Mutations in a minibinder directed at an archaeal Rieske domain protein

The target is a Rieske domain-containing protein from Archaea, or possibly one domain of it, with the sequence: MAWKKVADKGAVAAGKGKAFKVDGKQIAIFNQDGYHAMDDLCVHQDGSIAPGKLEGDIVECPLHFWHYNIKTGELTDYLKEVKLETYPVEARDDGIYIDI

The starting design is a minibinder of 72 residues: SPNFSPRIRRLIRQLKRAMREFYRLQERNRRENGEYMDDTPAQRRVRRRVYRLKRRLEREVPPRDLFFALAQ

This is the structural model for those sequences.
Amino acid sequence: MAWKKVADKGAVAAGKGKAFKVDGKQIAIFNQDGYHAMDDLCVHQDGSIAPGKLEGDIVECPLHFWHYNIKTGELTDYLKEVKLETYPVEARDDGIYIDI
Amino acid sequence: SPNFSPRIRRLIRQLKRAMREFYRLQERNRRENGEYMDDTPAQRRVRRRVYRLKRRLEREVPPRDLFFALAQ
Repeated sequence: MAWKKVADKGAVAAGKGKAFKVDGKQIAIFNQDGYHAMDDLCVHQDGSIAPGKLEGDIVECPLHFWHYNIKTGELTDYLKEVKLETYPVEARDDGIYIDI
Repeated sequence: SPNFSPRIRRLIRQLKRAMREFYRLQERNRRENGEYMDDTPAQRRVRRRVYRLKRRLEREVPPRDLFFALAQ
């Protein structure tokens, strides 16, 4: 695992999420009371979570309306043991970094 | 796999169709208005339908069964 720059400062608007590719993985970064990073593909791996509606810590995947906690990666509907991987995030002077 | 009644199967199909319609509307909005757009009135209407169908199914179908039915 290593810190990698994934975006310039300001690339993720407040209250929104955006997907980035990092080492062949698709990663969602959310700007909601700080930065949070998790795997971007919903459990079916057929849709991006990043553009989903974000209210508090909960993002709604727009394809199947699954809900995930952006801090923990936990699916909050139906089967709560399902979880997406999350990654530490740092805002640095030259951009946004994740530890992946 | 659970043996759903014909009525439950129909509700699941209706829910899946509404979800696909929402996705198409979101793609259209993204193309026309940009990546960080708010829902359109059409998206809001379909979202309400999605949630009405979800609530009906959640009253009658165990959560685990509904998860797997919607994951297909």

All structures and effects on binding described here are computed, and none has been measured.

The site includes the target's stretch from Glu60 to His67 and a loop bearing Tyr78 and Leu79. Binder helix 1 lies against target Pro62, Leu63, His64 and Phe65. Helix 2 meets target Glu60, Phe65, His67 and Tyr78, while helix 3 covers the Tyr78 loop and reaches target Trp66 and His44. Each variant is made from the best design so far, the incumbent, and compared with it.

The first variant carries R30H in helix 1, where binder Arg30 only grazes target Pro51. It ranks about level with the starting design, which remains the incumbent. The histidine rests more fully against the proline, but this contact brings no evident advantage.

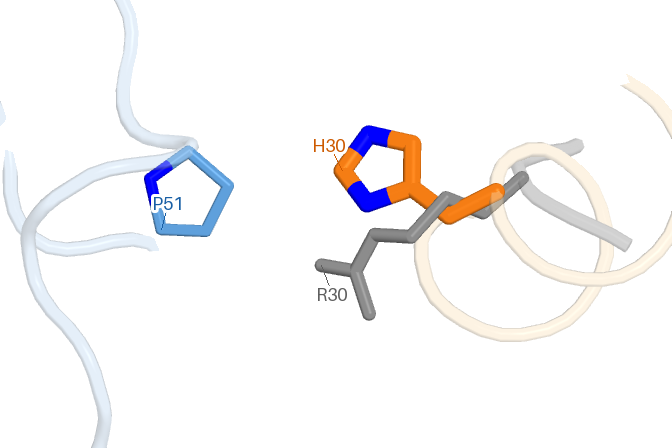
R30H beside target Pro51, with the old side chain in gray, the new one in orange and the target in blue. The close-ups each come from a single predicted structure, whose polar contacts are dashed; a bond that most other predictions lack is treated as absent in the text.

R47A and Y51F are made together in helix 2. Binder Arg47 forms a salt bridge with target Glu60, lies against Phe65 and sits near the like charge of Lys53. Binder Tyr51 hydrogen bonds to target Glu60 and His67, and packs against both and against Phe65. The variant is predicted to bind far worse, and cannot be placed on the target with confidence. Removing both polar groups that engage Glu60 is a plausible cause, though the effects of the two mutations cannot be separated.

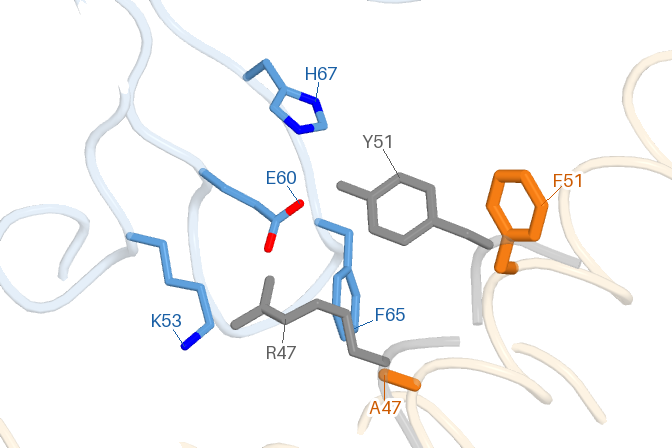
R47A and Y51F with target Lys53, Glu60, Phe65 and His67.

V50A and Y51K alter the same tyrosine and its neighbor, binder Val50, which touches target Phe65. The pair ranks worse. Ala50 still reaches Phe65, and Lys51 forms a salt bridge with target Glu60, but the tyrosine's contacts with His67 and Phe65 are gone. A charge pair may be poor compensation for the aromatic ring, although the smaller side chain at position 50 could also contribute.

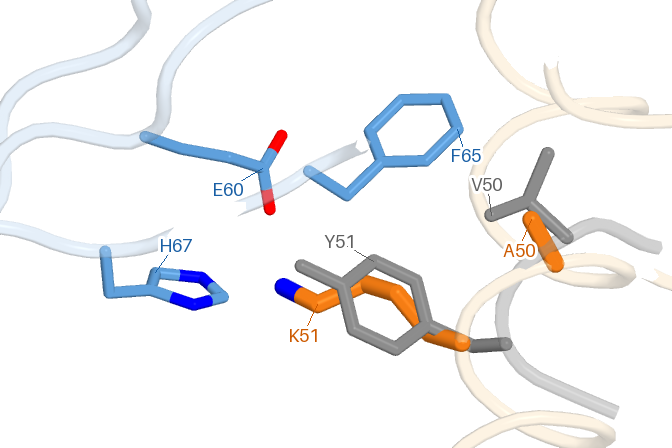
V50A and Y51K with target Glu60, Phe65 and His67.

M19Q replaces a helix 1 methionine that lies against target His64 and Phe65. The mutation is expected to hurt. Glutamine stays on His64 and hydrogen bonds to its backbone, but loses Phe65, suggesting that nonpolar cover of that ring is worth more than the added bond.

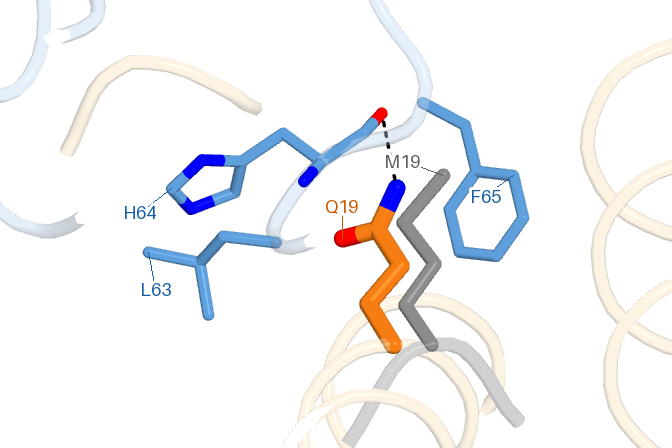
M19Q with target Leu63, His64 and Phe65.

D39E lengthens an acidic side chain in the binder loop between helices 1 and 2, where Asp39 has no persistent contact with the target. The variant outperforms the starting design in silico and becomes the incumbent. Glu39 makes no lasting contact either, and binder Tyr36 loses its packing against target Lys18, so the interface does not explain the gain.

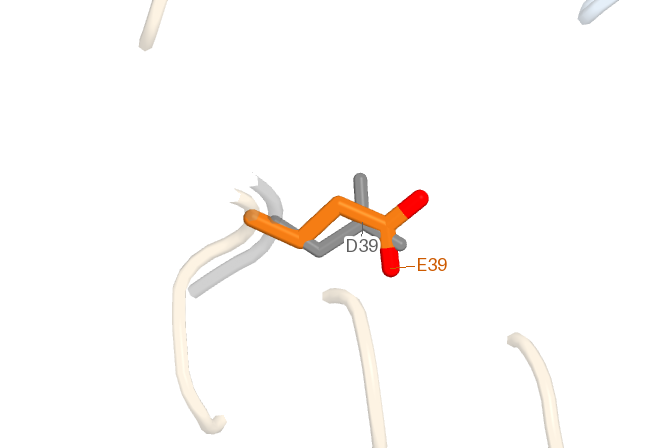
D39E, with no target residue near enough to be drawn.

With Glu39 carried forward, F22M exchanges a helix 1 phenylalanine, which rests on target Phe65, for a flexible nonpolar chain. The result is inferior by the score. Methionine still touches Phe65, but binder Arg30 parts from target Pro51, and binder Ala71 from target Trp66. The rigid ring may help to seat the binder as a whole.

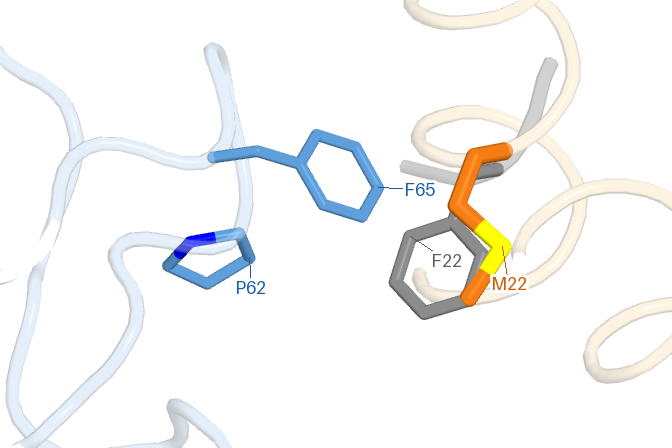
F22M with target Pro62 and Phe65.

Q72K changes the binder's C-terminal residue, which brushes target His44. Predicted binding is essentially unchanged, and the incumbent stands. Lysine makes the same marginal contact, probably too slight for its charge to matter.

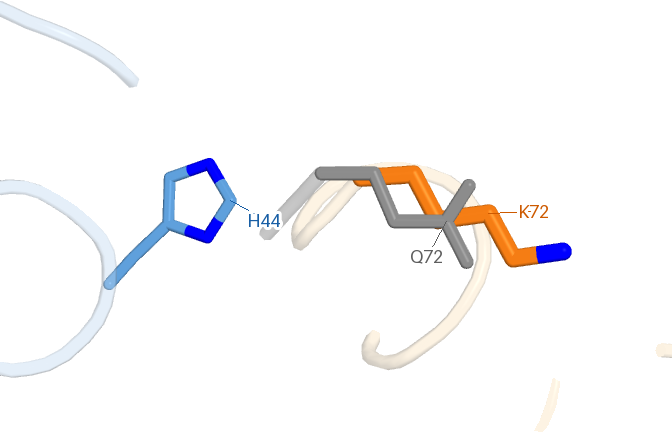
Q72K beside target His44.

V50N puts an amide in place of the helix 2 valine that contacts target Phe65. This variant ranks far worse. Asparagine remains against the ring, but binder Met19 loses Phe65 and binder Ala71 loses target Trp66. The likely cost is that of burying a polar group on an aromatic surface, perhaps compounded by asparagine's low preference for helices.

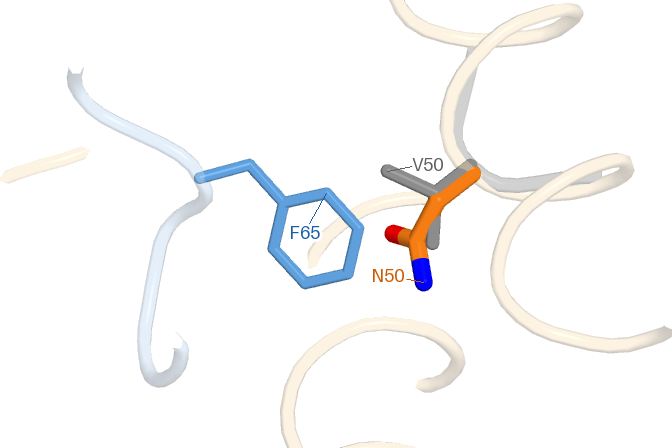
V50N beside target Phe65.

R30Y and R47Q replace two binder arginines. In the incumbent, Arg30 lies against target Pro51, while Arg47 pairs with target Glu60 and touches Phe65. The combination underperforms in silico. Tyr30 finds no stable partner, and Gln47 keeps Phe65 without the salt bridge. Binder Tyr51 also loses its hydrogen bond to target His67. New contacts, from binder Phe22 to target Pro62 and a salt bridge from binder Asp38 to target Lys16, apparently do not make up the difference, and neither mutation can be blamed alone.

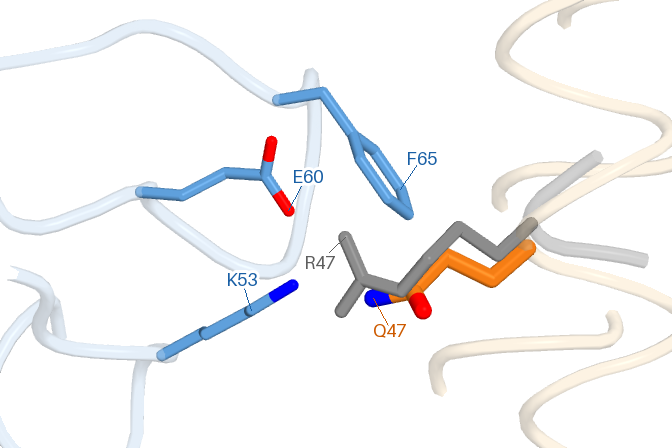
R47Q with target Lys53, Glu60 and Phe65.

Y23K removes a helix 1 ring that covers target Pro62 and Leu63 in the incumbent. The variant is predicted to bind worse. Lysine retains only Leu63, while binder Arg30 leaves target Pro51 and binder Tyr36 leaves target Ala13. A broad aromatic face probably suits this nonpolar patch better than a slender, charged chain.

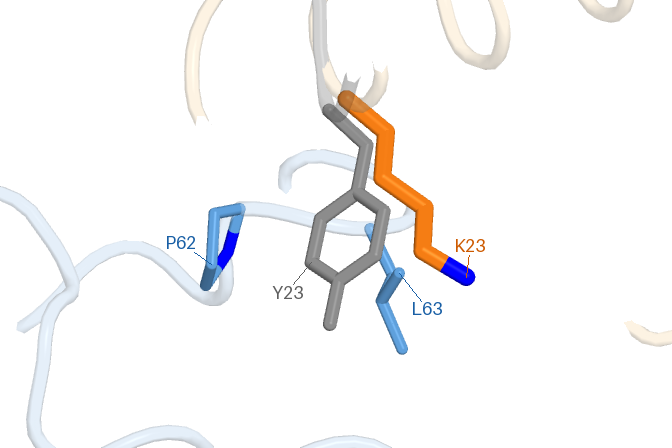
Y23K with target Pro62 and Leu63.

F22T returns to the binder phenylalanine that rests on target Phe65, this time with a small, branched, polar residue. It is far inferior by the score. Threonine touches Phe65 and binder Leu70 gains target Trp66, but the Arg30 and Ala71 contacts lost with methionine are lost again. Taken together, the two substitutions suggest that position 22 needs nonpolar bulk, preferably aromatic.

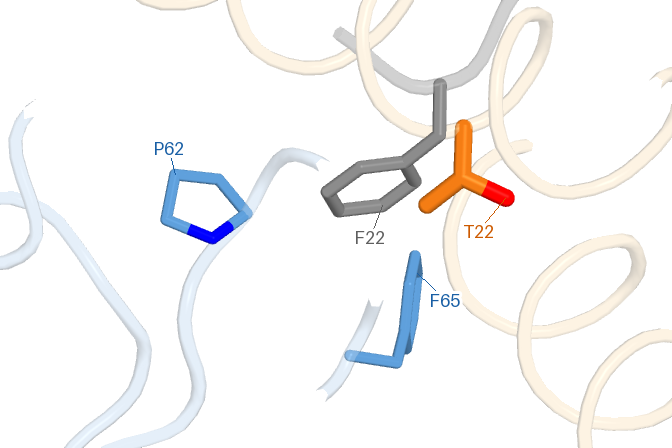
F22T with target Pro62 and Phe65.

R47H changes only binder Arg47, the residue bridging to target Glu60 and lying on Phe65. The mutation is expected to hurt greatly. Histidine keeps Phe65 and hydrogen bonds to Glu60, while binder Tyr51 comes off Phe65. In the binder loop, Tyr36 regains target Lys18 and Asp38 pairs with target Lys16. A short, mostly neutral ring seems unable to stand in for a long, positive side chain.

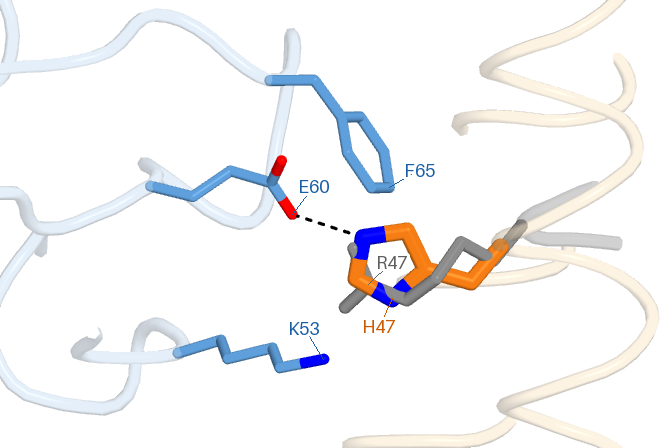
R47H with target Lys53, Glu60 and Phe65.

R47D reverses the charge at that position, where arginine lies near both the positive Lys53 and the negative Glu60 of the target. The variant ranks far worse. Aspartate forms a salt bridge with Lys53, but now sits near the like charge of Glu60 and no longer reaches target Phe65. Binder Tyr51 loses its bond to target His67 as well. Of the two charged target residues, Glu60 appears to be the more important partner.

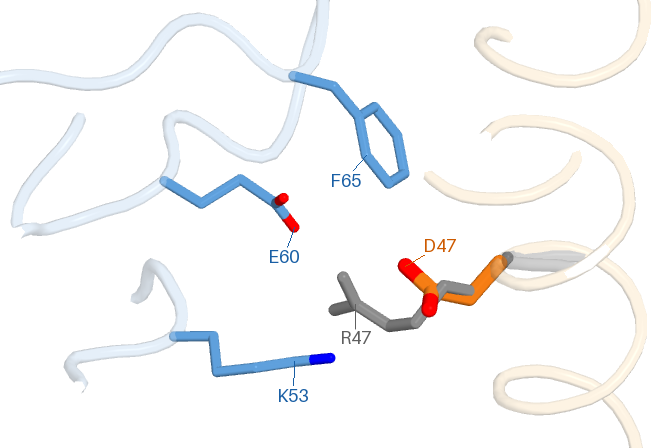
R47D with target Lys53, Glu60 and Phe65.

R47F offers an aromatic ring where the arginine touches target Phe65 and pairs with Glu60. It underperforms by a wide margin in silico. No reliable pose emerges, so its contacts are unknown, but like every other replacement tried here it lacks the charge to form a salt bridge with Glu60.

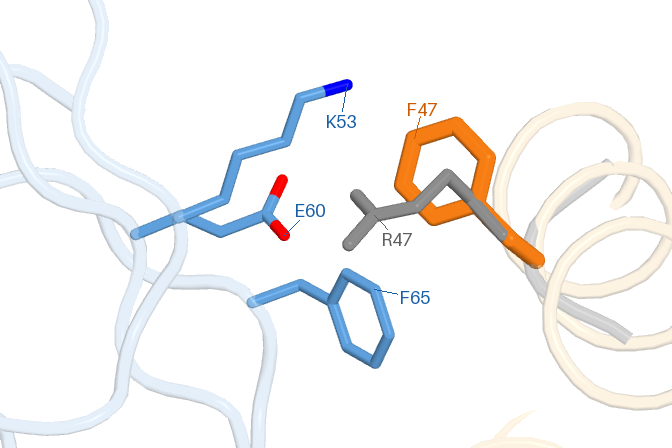
R47F laid onto the earlier design's pose, with target Lys53, Glu60 and Phe65.

Q26F places an aromatic ring in helix 1, where binder Gln26 contacts target Pro62. The variant is predicted to bind better and becomes the incumbent, now carrying D39E and Q26F. Phenylalanine spans target Pro51 as well as Pro62. Aromatic faces pack well against proline rings, which probably outweighs the loss, in this model, of a hydrogen bond from binder Lys54 to the backbone of target Phe65.

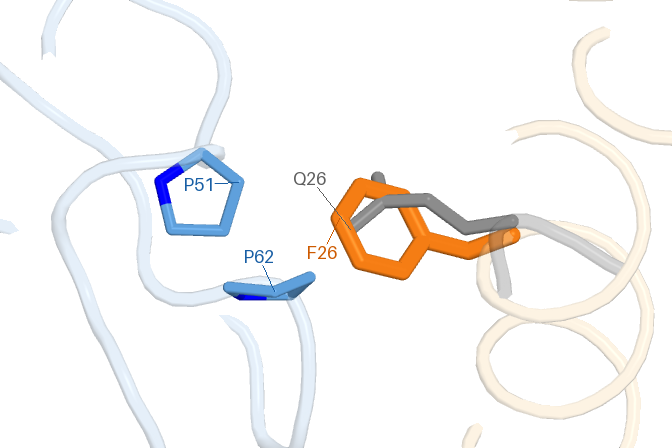
Q26F with target Pro51 and Pro62.

T40S removes a methyl group from binder Thr40, a loop residue with no regular target contact. The score is about the same, and the mutation is not kept. Serine is equally uninvolved, and a contact gained between binder Phe22 and target Pro62 makes no evident difference.

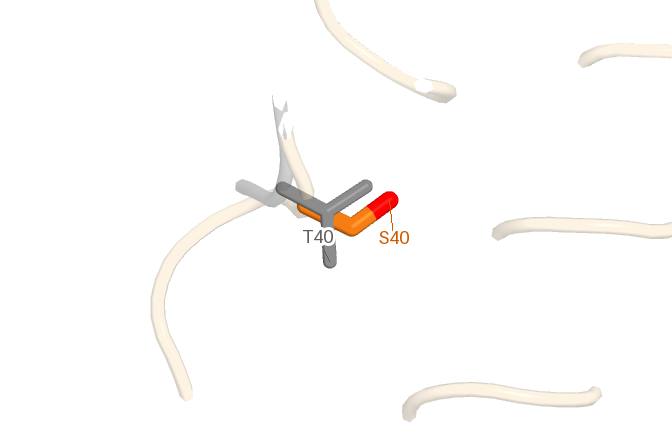
T40S, with no target residue close enough to be shown.

E21R is combined with T40S, reversing a charge on helix 1, and neither original residue engages the target consistently. The variant ranks alongside the incumbent, which is retained. The new side chains likewise make no sustained contact, which may be why they are tolerated.

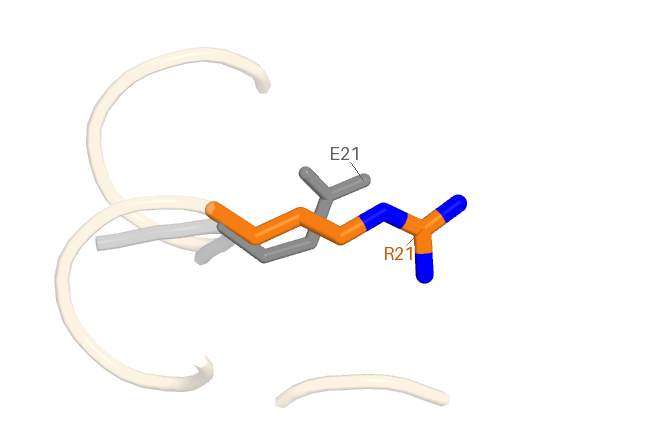
E21R, with no target residue within drawing range.

M37A and Q43M alter the binder loop and helix 2, respectively, at positions without stable target contacts. The pair is superior by the score and is adopted. Neither Ala37 nor Met43 settles against the target, so contacts do not account for the improvement, and it cannot be assigned to either mutation.

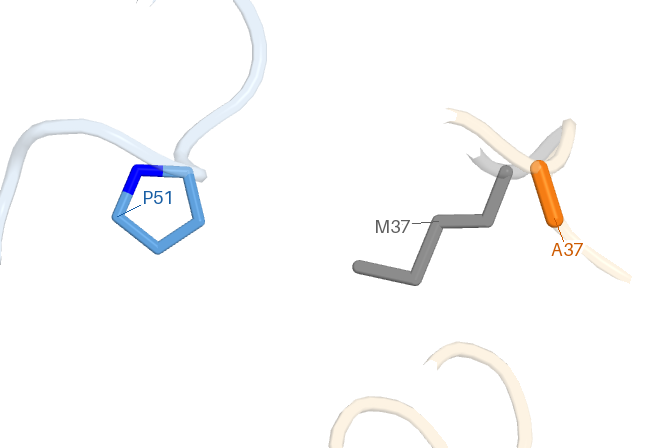
M37A with target Pro51.

The best design overall thus carries Q26F, M37A, D39E and Q43M. It ranks far better than the starting design, and its interface is predicted with confidence. Its sequence is: SPNFSPRIRRLIRQLKRAMREFYRLFERNRRENGEYADETPAMRRVRRRVYRLKRRLEREVPPRDLFFALAQ

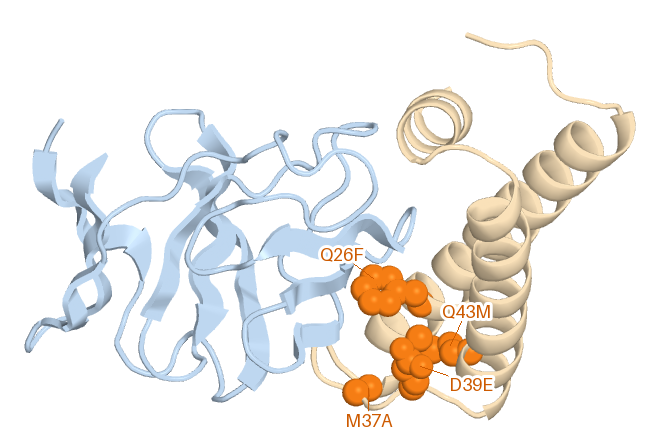
The final complex, with the target in pale blue, the binder in pale orange and the side chains that differ from the start as orange spheres.

The predictions favor a binder that surrounds target Phe65 with nonpolar side chains, namely methionine at position 19, phenylalanine at 22 and valine at 50. They also favor aromatic rings at binder positions 23 and 26, over the patch formed by target Pro51, Pro62 and Leu63. Beside this core, target Glu60 is best met by binder Arg47, despite the nearby target Lys53. Binder Tyr51 bonds to target Glu60 and His67 and appears worth keeping, although it is only ever replaced along with another residue.

In the final model, binder Lys54 again bonds to the backbone of target Phe65. Binder Glu58 and helix 3, notably Phe67, cover the target's Tyr78 and Leu79 region, though no variant tests those contacts. Binder positions 21, 40 and 72 tolerate the substitutions tried, while Glu39 and the Ala37 and Met43 pair are favored for reasons the contacts do not reveal. The predictions argue against polar replacements at positions 19, 22 and 50, against giving up the rings at 22 and 23, and against removing the positive charge at 47, even when the substitute gains a hydrogen bond or salt bridge of its own.